The target is a TNase-like domain-containing protein from unclassified Spirochaetota, possibly just one domain of it.

Target sequence: MPRALVVRCVDGDTIYVALPRPPEGLGTRERLRLIGVDSPEARQESPTVRQLALAASEFTRRRLEGRIVHLAGDWQRRDRYGRLLAYVYLPDGSCHNAELLREGFAHAYTRFPFQFLEEFRALEAAARRQGRGLWATDGPEKPYRAPVR

Starting nanobody, numbered sequentially along the chain: DVQLVESGGGLVHPGGSLRLSCAASGRTSSLNIMGWFRQAPGKDREFVAAIFLSSGSTYYADSVQGRFTISRDNDKNSVYLQMNSLKPEDTAVYYCAAKEKGRLGIKRPIRVYWGRGTQVTVSS

This is the structural model for those sequences.
Amino acid sequence: MPRALVVRCVDGDTIYVALPRPPEGLGTRERLRLIGVDSPEARQESPTVRQLALAASEFTRRRLEGRIVHLAGDWQRRDRYGRLLAYVYLPDGSCHNAELLREGFAHAYTRFPFQFLEEFRALEAAARRQGRGLWATDGPEKPYRAPVR
Amino acid sequence: DVQLVESGGGLVHPGGSLRLSCAASGRTSSLNIMGWFRQAPGKDREFVAAIFLSSGSTYYADSVQGRFTISRDNDKNSVYLQMNSLKPEDTAVYYCAAKEKGRLGIKRPIRVYWGRGTQVTVSS
């Protein structure tokens, strides 16, 4: 699994990484999209959703920015925008993609199958039941709605 | 190792149907997901459909939802892709793919196996 330095976090599910000795097919610098998660974007008009987007971005920044991480792939190397698709593992072995779901900063993006699709759905469901992050509303009946498919 | 053999491709008119088959052999007990990808000339390989072998859950690309159906036959270690209402845009080489089971939180490579592909051509 290649090691990479997290140079900058764009938002909750998108980062820039540097790979000084990249394996074949990867560049020395990559815009990386986290597999299997979709976090809110700050351009949302709702003040509540904007605050959640900033919280998701800060969560990713605090865990990843400036750190060496391990990248793991799945079926597809890149999306249609050329972004590298990966799971991001911290030195303690935790998967940041999964932690976004556990803490309610993203939902499982399941329009494309990936290795941990069923596990990620379960993590989202648990975060919803616990009212975490995106799911912390007046009640479970008013959660953040997923972007259209 | 796992070997994947596709069959069932061919030439068909728009609106027609084809059924692709993929037989898996070798160490098939380690497989978690099987599915289909396709590649048209000059384009990147793209996802078409997948099925989780234990749960039977199915997933489809938006471009084929409602027209294609993936299924499995556990006794034959095979998966099938029923392709209905075919369009010229579905013309491609269709590859069977299979993935080994991995565990979240374990940092190791997950083996992906690919078949040789079978040509599907949709033309008037």
């Amino acid at each position: 699994m290649p090691r990479a330095l997290v140079v900058r976090c764009v938002d909750g599910d998108t980062i820039y990484v540097a790979l000084p000795r990249p394996p074949e097919g990867l560049g020395t610098r990559e815009r990386l999209r986290l597999i299997g998660v979709d976090s809110p974007e700050a351009r949302q008009e709702s003040p509540t959703v904007r605050q959640l987007a900033l919280a998701a971005s800060e969560f990713t920044r605090r865990r990843l920015e400036g750190r060496i991480v391990h990248l793991a792939g799945d079926w597809q190397r890149r999306d249609r925008y050329g972004r590298l698709l990966a799971y991001v593992y911290l030195p303690d072995g935790s998967c940041h993609n999964a932690e976004l779901l556990r803490e309610g900063f993203a939902h499982a993006y399941t329009r494309f199958p990936f290795q941990f699709l069923e596990e990620f759905r379960a993590l989202e469901a648990a975060a919803r039941r616990q009212g975490r992050g995106l799911w912390a509303t007046d009640g479970p009946e008013k959660p953040y709605r997923a972007p259209v498919r | 190792d796992v070997q994947l053999v596709e069959s069932g491709g061919g030439l068909v008119h728009p609106g027609g149907s084809l059924r692709l088959s993929c037989a898996a052999s070798g160490r098939t007990s380690s497989l978690n997901i099987m599915g289909w990808f396709r590649q048209a000339p000059g384009k990147d390989r793209e996802f078409v459909a997948a099925i989780f072998l234990s749960s039977g859950s199915t997933y489809y690309a938006d471009s084929v939802q409602g027209r294609f159906t993936i299924s499995r036959d556990n006794d034959k270690n095979s998966v099938y892709l029923q392709m209905n209402s075919l369009k010229p845009e579905d013309t491609a080489v269709y590859y069977c793919a299979a993935k080994e089971k991995g565990r979240l939180g374990i940092k190791r490579p997950i083996r992906v196996y690919w078949g040789r592909g079978t040509q599907v051509t949709v033309s008037s």

All structures and binding changes described here are computed predictions, not experimental observations.

## Design 1: F52H

With the starting nanobody as the template, what happens when Phe52 in CDR2 becomes histidine?

Result: F52H is predicted to diminish binding. The binder's Phe52 lies against the target's Glu118, but with histidine the complex cannot be placed reliably, so its contacts are unknown. A smaller, more polar ring may cover this surface less well.

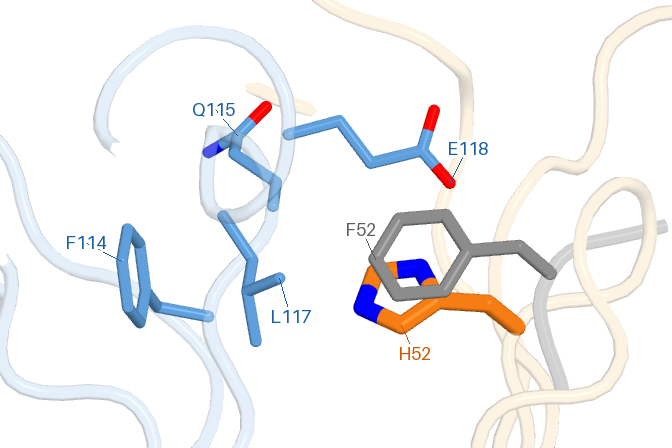
F52H near target Leu117 and Glu118, with the old side chain gray, the new one orange and target residues blue. Dashes in these pictures mark polar contacts in a single prediction; a bond that most other predictions lack is treated as absent in the text.

## Design 2: R103L

Does replacing Arg103 in CDR3 with leucine make a difference?

Result: Computed binding is about the same, and the template stays. Arginine and leucine both only graze the target's Phe116, which probably explains why trading a charge for a hydrophobic group matters so little.

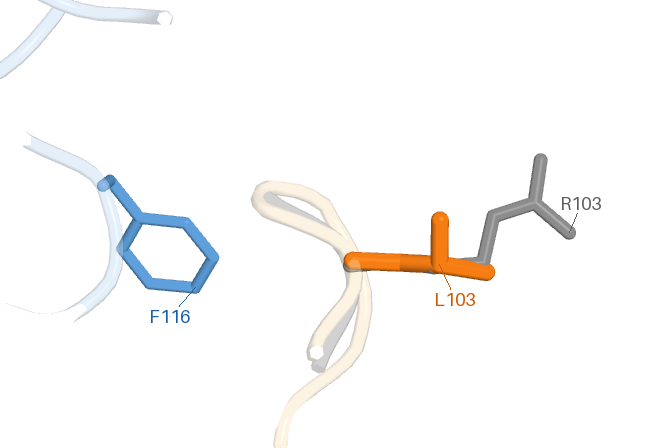
R103L beside target Phe116.

## Design 3: G102A

What does adding a methyl group at Gly102 in CDR3 do?

Result: Computed binding goes up sharply, and G102A enters the template. Where glycine only brushes the target's Gln115 and Phe116, alanine sits snugly against both. Elsewhere in the loop, the backbones of Glu100 and Leu104 gain hydrogen bonds to target Gln115 and Tyr89, respectively, and Pro109 meets target Met1. The methyl group plausibly fills a small gap while steadying a flexible loop.

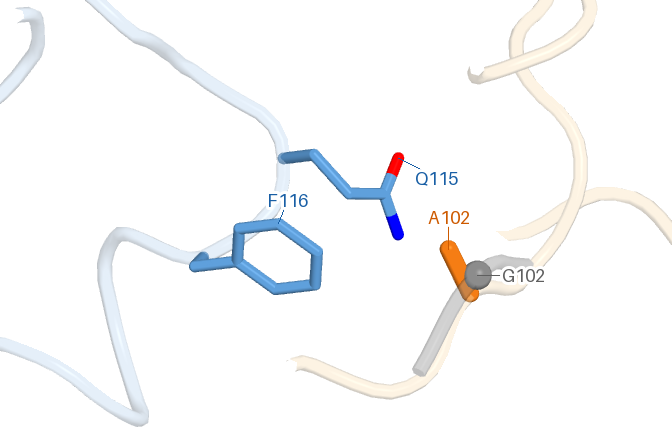
G102A with target Gln115 and Phe116.

## Design 4: L104M

How does methionine compare with Leu104 in CDR3?

Result: L104M is predicted to diminish binding and is dropped. Leucine nestles among the target's Cys95, Ala98, Phe116 and Phe120. Methionine reaches target Leu123 but gives up Cys95, along with the backbone hydrogen bond to target Tyr89. Both side chains are hydrophobic, so this pocket seems sensitive to shape.

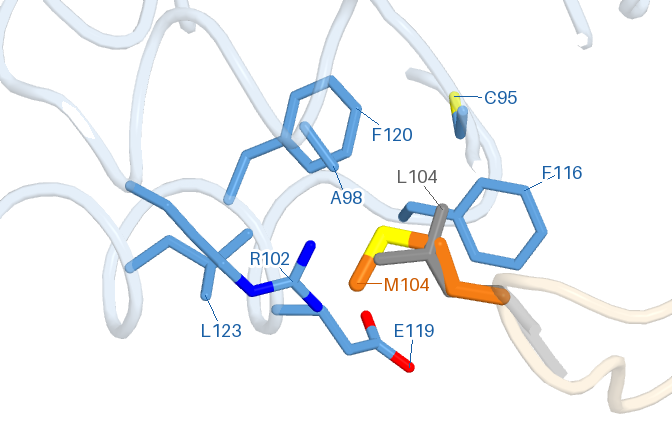
L104M among target Cys95, Ala98, Phe116, Phe120 and Leu123.

## Design 5: I106V

What follows from shortening Ile106 in CDR3 to valine?

Result: Computed binding is essentially unchanged, so the template keeps isoleucine. Either residue makes only glancing contact with the target's Tyr89, and the missing carbon apparently has little to do at the interface.

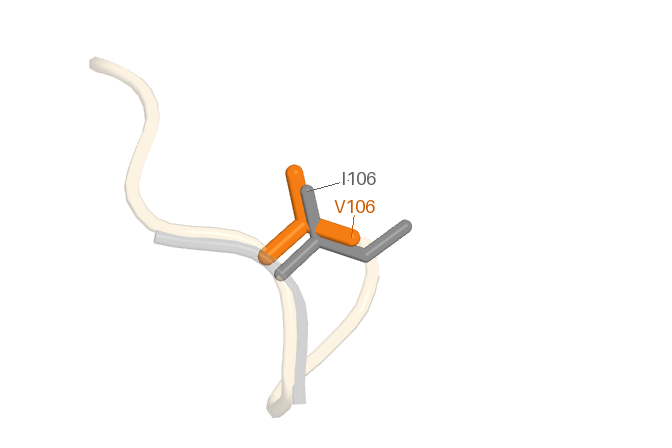
I106V, with no target residue close enough to be drawn.

## Design 6: P109L

What if Pro109 in CDR3 becomes leucine?

Result: Computed binding goes down, and proline stays. Pro109 rests against the target's Met1, whereas leucine finds no lasting partner. The binder also loses hydrogen bonds from Lys99 to target Gln115 and from the Leu104 backbone to target Tyr89, plus the contact of Tyr59 with target Pro113. Such scattered losses suggest that the proline ring helps hold the loop in shape.

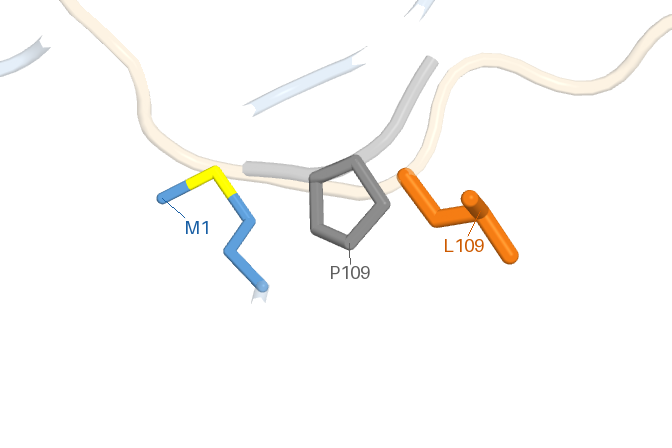
P109L near target Met1.

## Design 7: L104I + I110T

How does the binder fare with isoleucine at 104 and threonine at 110, both in CDR3?

Result: The pair is predicted to diminish binding and is not kept. Ile104 trades the target's Ala98 for Glu119. Thr110 hydrogen-bonds to target Gln115 but lacks the nonpolar contacts that Ile110 makes with target Tyr87, Gln115 and Phe116. The binder's Lys99 and Glu100 also lose their hydrogen bonds to Gln115. This design alone cannot apportion the loss between the edits.

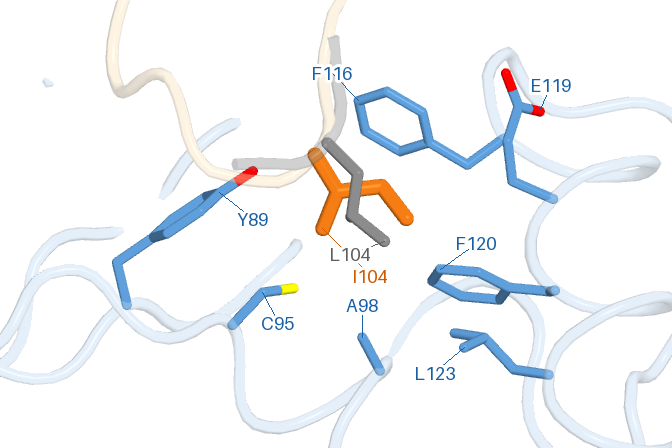
The L104I edit among target Cys95, Ala98, Phe116, Glu119 and Phe120.

## Design 8: L104I

What does L104I do on its own?

Result: Computed binding again goes down, leaving the template as it is. Isoleucine keeps the backbone hydrogen bond to the target's Tyr89 and still meets Cys95, Phe116 and Phe120, but exchanges Ala98 for Glu119. Branching closer to the backbone probably suits the pocket less well. Since this edit is enough to cause a decline, the cost of I110T remains uncertain.

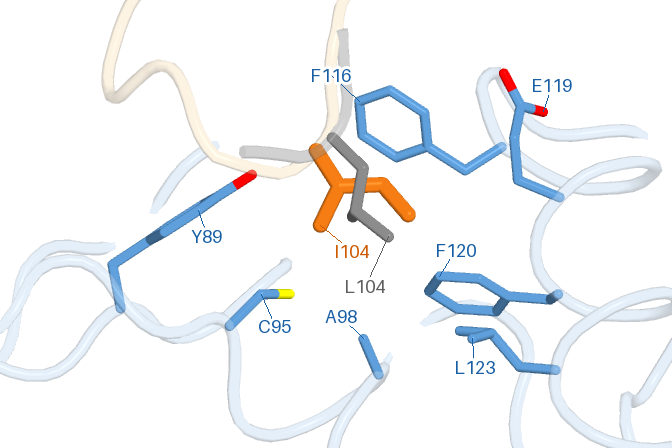
L104I alone, with target Tyr89, Cys95, Ala98, Phe116, Glu119 and Phe120.

## Design 9: F52L

What is the effect of leucine in place of Phe52 in CDR2?

Result: F52L is predicted to diminish binding greatly and is discarded. In this template, phenylalanine spans the target's Leu117 and Glu118, while leucine reaches only Glu118. New hydrogen bonds from binder Asn32 to the target's Gln115 backbone and from binder Ser54 to Glu118 do not compensate, and Lys99 loses its bond to Gln115. Taken with F52H, this suggests a need for a broad, nonpolar ring.

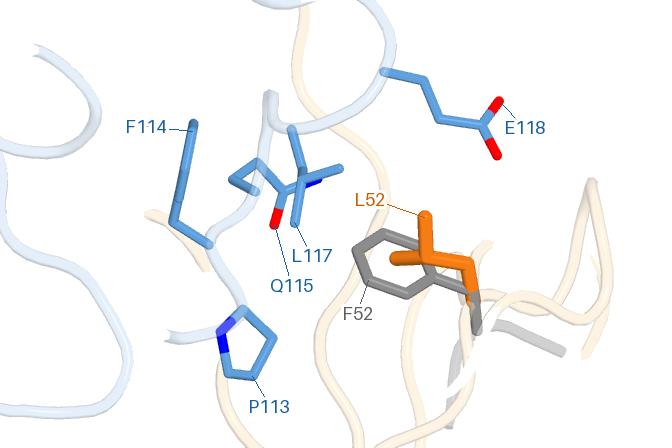
F52L with target Pro113, Leu117 and Glu118.

## Design 10: I33V + A102K

What comes of pairing valine at 33 in CDR1 with lysine at 102 in CDR3?

Result: Computed binding goes down steeply, and neither edit is kept. Val33 still meets the target's Trp75, but Lys102 only skims target Tyr89, Gln115 and Phe116, losing alanine's close fit. The binder's Lys99 shifts from Gln115 to the backbone of target Pro113, and Ile110 leaves target Tyr87. Lysine may be too long for the space alanine fills, though I33V could share the blame.

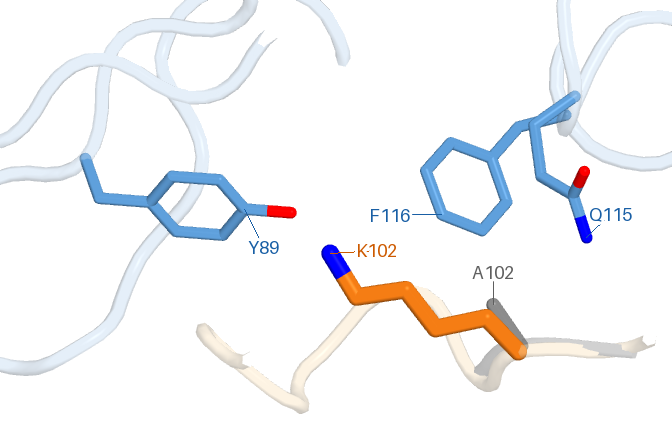
The A102K edit near target Tyr89, Gln115 and Phe116.

## Design 11: K99R

How does arginine compare with Lys99 in CDR3?

Result: A large drop in binding is predicted, so lysine stays. Arginine preserves the salt bridge to the target's Asp74 and the contact with Trp75, but loses both the packing and the hydrogen bond with Gln115. Binder Ile110 also parts from target Tyr87. The charge is the same, so the bulkier tip is the likelier problem.

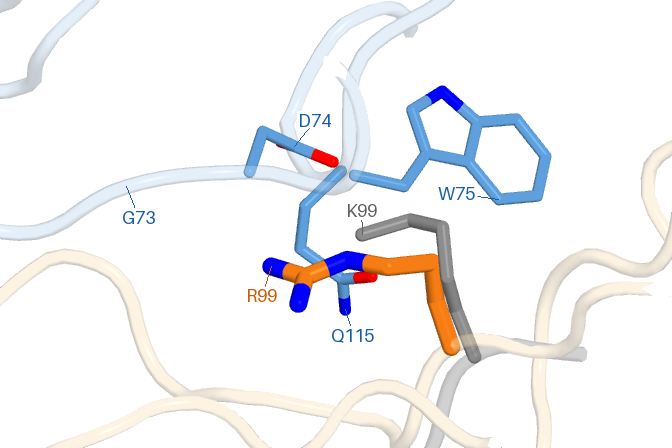
K99R with target Asp74, Trp75 and Gln115.

## Design 12: Y59D

What happens when Tyr59 in CDR2 becomes aspartate?

Result: Computed binding goes down substantially, and the edit is dropped. Tyrosine covers the target's Pro113 and Leu117, a nonpolar patch that a short, charged side chain would probably cover poorly. That remains an inference, because the modelled placement with aspartate is too uncertain to read contacts from.

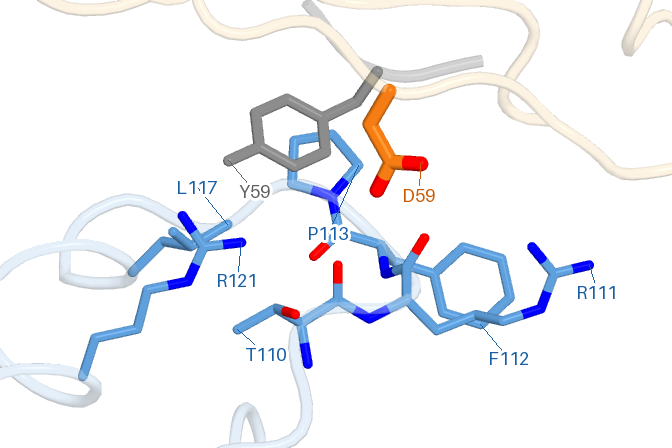
Y59D near target Pro113, Leu117 and Arg121.

## Design 13: K107P + I110P

What do prolines at CDR3 positions 107 and 110 do together?

Result: They are predicted to diminish binding, and the template stands. Pro107 retains lysine's contacts with the target's Met1 and Tyr89 but not His70. Pro110 keeps only target Gln115, giving up Tyr87 and Phe116, and binder Lys99 loses its hydrogen bond to Gln115. Reduced coverage of the aromatic residues is a plausible cause, but neither edit is isolated.

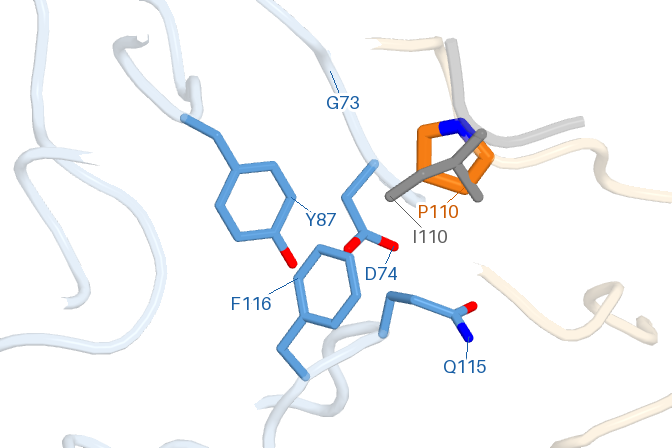
The I110P edit with target Tyr87, Gln115 and Phe116.

## Design 14: V112K

How does the binder respond to lysine in place of Val112 in CDR3?

Result: Computed binding goes down, so valine remains. Lysine hydrogen-bonds to the backbone of the target's Asp74 but abandons valine's contact with Trp75. Binder Tyr59, Lys99 and Lys107 each lose an interaction too. Nonpolar contact with the tryptophan seems worth more here than the new polar bond.

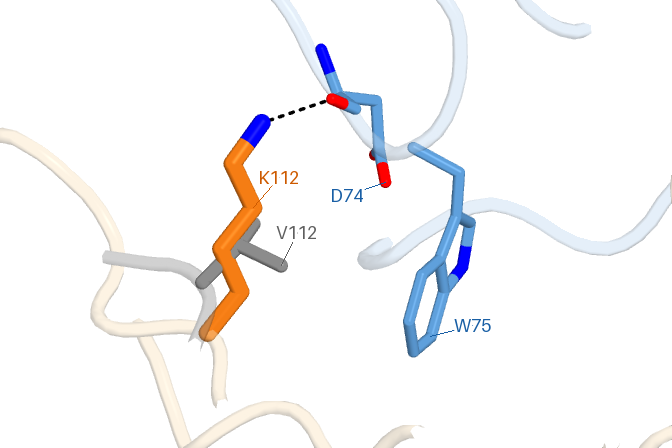
V112K beside target Asp74 and Trp75.

## Design 15: I33V + I110P

What if valine at 33 in CDR1 is combined with proline at 110 in CDR3?

Result: The combination is predicted to diminish binding severely and is set aside. Val33 now scarcely reaches the target's Trp75, and Pro110 again loses target Tyr87 and Phe116. Binder Lys99 detaches from Gln115, and the Leu104 backbone loses its bond to Tyr89. Thinner packing at two sites may add up, although the separate effects are unknown.

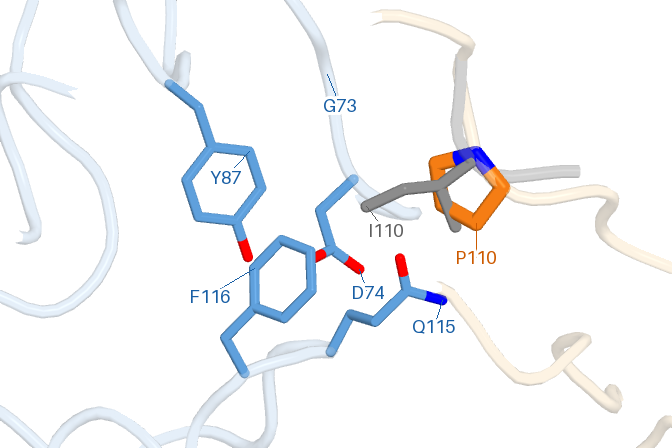
The I110P edit of this pair, near target Tyr87, Gln115 and Phe116.

## Design 16: N32K + K107P

What is the outcome with lysine at 32 in CDR1 and proline at 107 in CDR3?

Result: Computed binding goes up, and both edits join the template. Asn32 only grazes the target's Gln115, whereas Lys32 hydrogen-bonds to its backbone and forms a salt bridge with target Glu119. Pro107 keeps target Tyr89 but loses Met1 and His70. Binder Phe52 shifts from target Leu117 to Pro113, and Lys99 loses its hydrogen bond to Gln115, evidently a tolerable loss here. The new charge pair is an appealing explanation, but neither edit is tested alone.

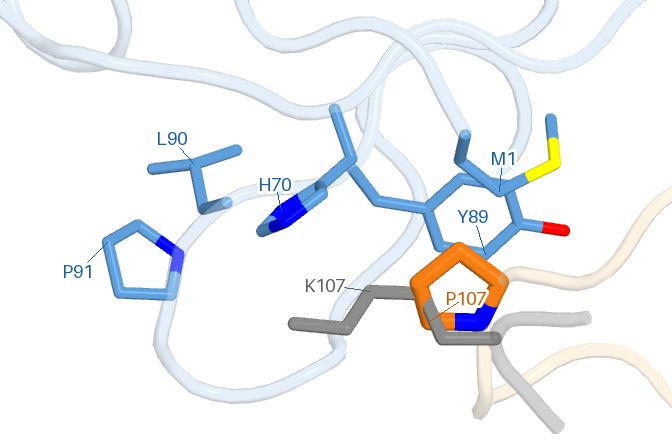
The K107P edit with target Met1, His70 and Tyr89.

## Design 17: L104W

What does tryptophan do in place of Leu104 in CDR3?

Result: Computed binding goes down markedly, and leucine is retained. In this template, leucine contacts the target's Cys95, Phe116 and Phe120. Tryptophan keeps both phenylalanines and adds Ala98 and Leu123, but loses Cys95. As with methionine and isoleucine, fit seems to matter more than hydrophobicity or reach.

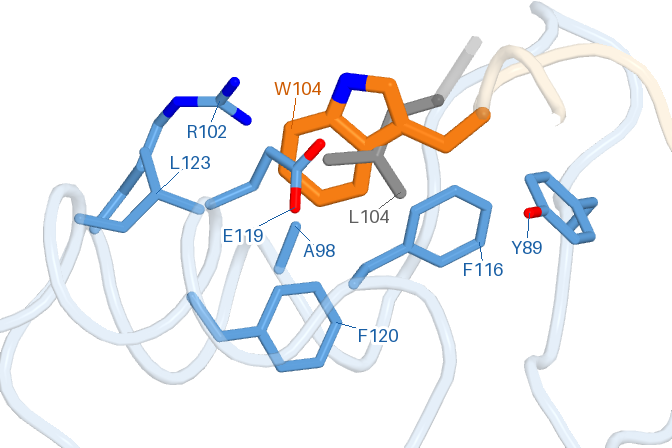
L104W among target Ala98, Phe116, Phe120 and Leu123.

## Design 18: K99Q

What happens when Lys99 in CDR3 becomes glutamine?

Result: K99Q is predicted to boost binding and enters the template. The salt bridge to the target's Asp74 gives way to hydrogen bonds with both Asp74 and Gln115, while packing against Trp75 and Gln115 persists. The binder's Ala102 backbone also bonds to Gln115, Ala50 meets Trp75, and Phe52 returns to target Leu117. Given arginine's result, this site appears to value a compact hydrogen-bonding group above positive charge.

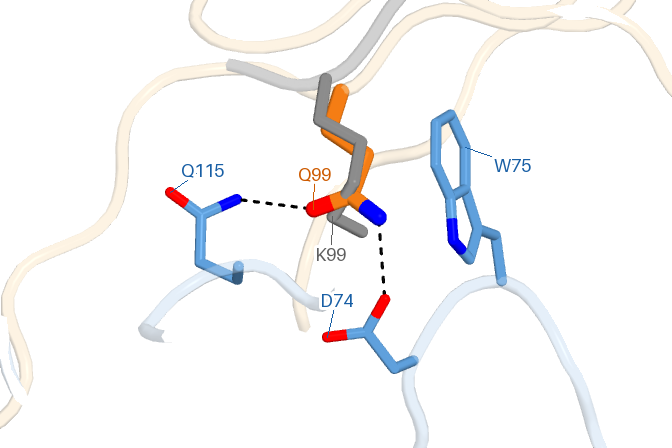
K99Q with target Asp74, Trp75 and Gln115.

## The final design

The best design carries N32K + K99Q + G102A + K107P. Its computed binding is far above that of the starting nanobody, and its interface is modelled with confidence.

Final sequence: DVQLVESGGGLVHPGGSLRLSCAASGRTSSLKIMGWFRQAPGKDREFVAAIFLSSGSTYYADSVQGRFTISRDNDKNSVYLQMNSLKPEDTAVYYCAAQEKARLGIPRPIRVYWGRGTQVTVSS

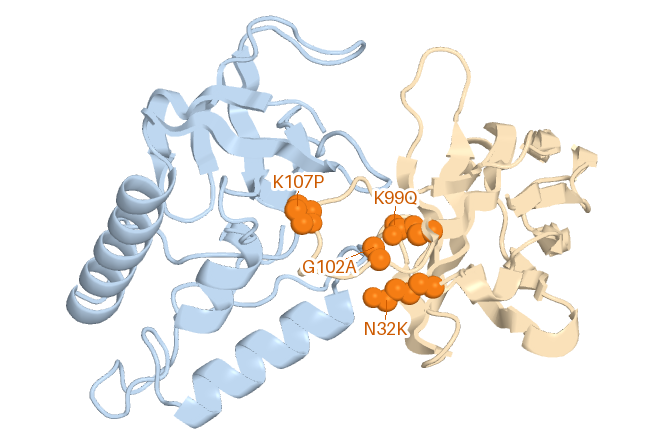
The whole final complex, with the target pale blue, the binder pale orange and the side chains that differ from the start as orange spheres.

## What this target wants

The predictions favor a close fit around the target's Gln115 and Phe116. On the binder, that means a small alanine at 102, the clearest single gain, and glutamine at 99 to link target Asp74 and Gln115. Lysine at 32 adds a salt bridge to target Glu119, though its benefit is seen only alongside Pro107.

The nonpolar surfaces favor particular shapes. Binder Leu104 suits the pocket formed by target Cys95, Ala98, Phe116 and Phe120, while the rings of binder Phe52 and Tyr59 cover target Pro113, Leu117 and Glu118. Binder Val112 and Ile33 lie against target Trp75, Ile110 against Tyr87, and Pro109 against Met1. The case for the two isoleucines rests only on paired edits. Framework residues Phe37, Phe47 and Asp62 contact target Trp75, Pro113 and Arg111, respectively, but are untested.

The predictions argue against replacing the rings at 52 and 59, reshaping Leu104, removing Pro109, or placing arginine at 99, lysine at 112 and probably lysine at 102. Positions 103 and 106 tolerate the edits tried but offer no gain. Throughout, they favor a side chain that fits its site and preserves neighboring contacts over one that merely adds bulk or charge.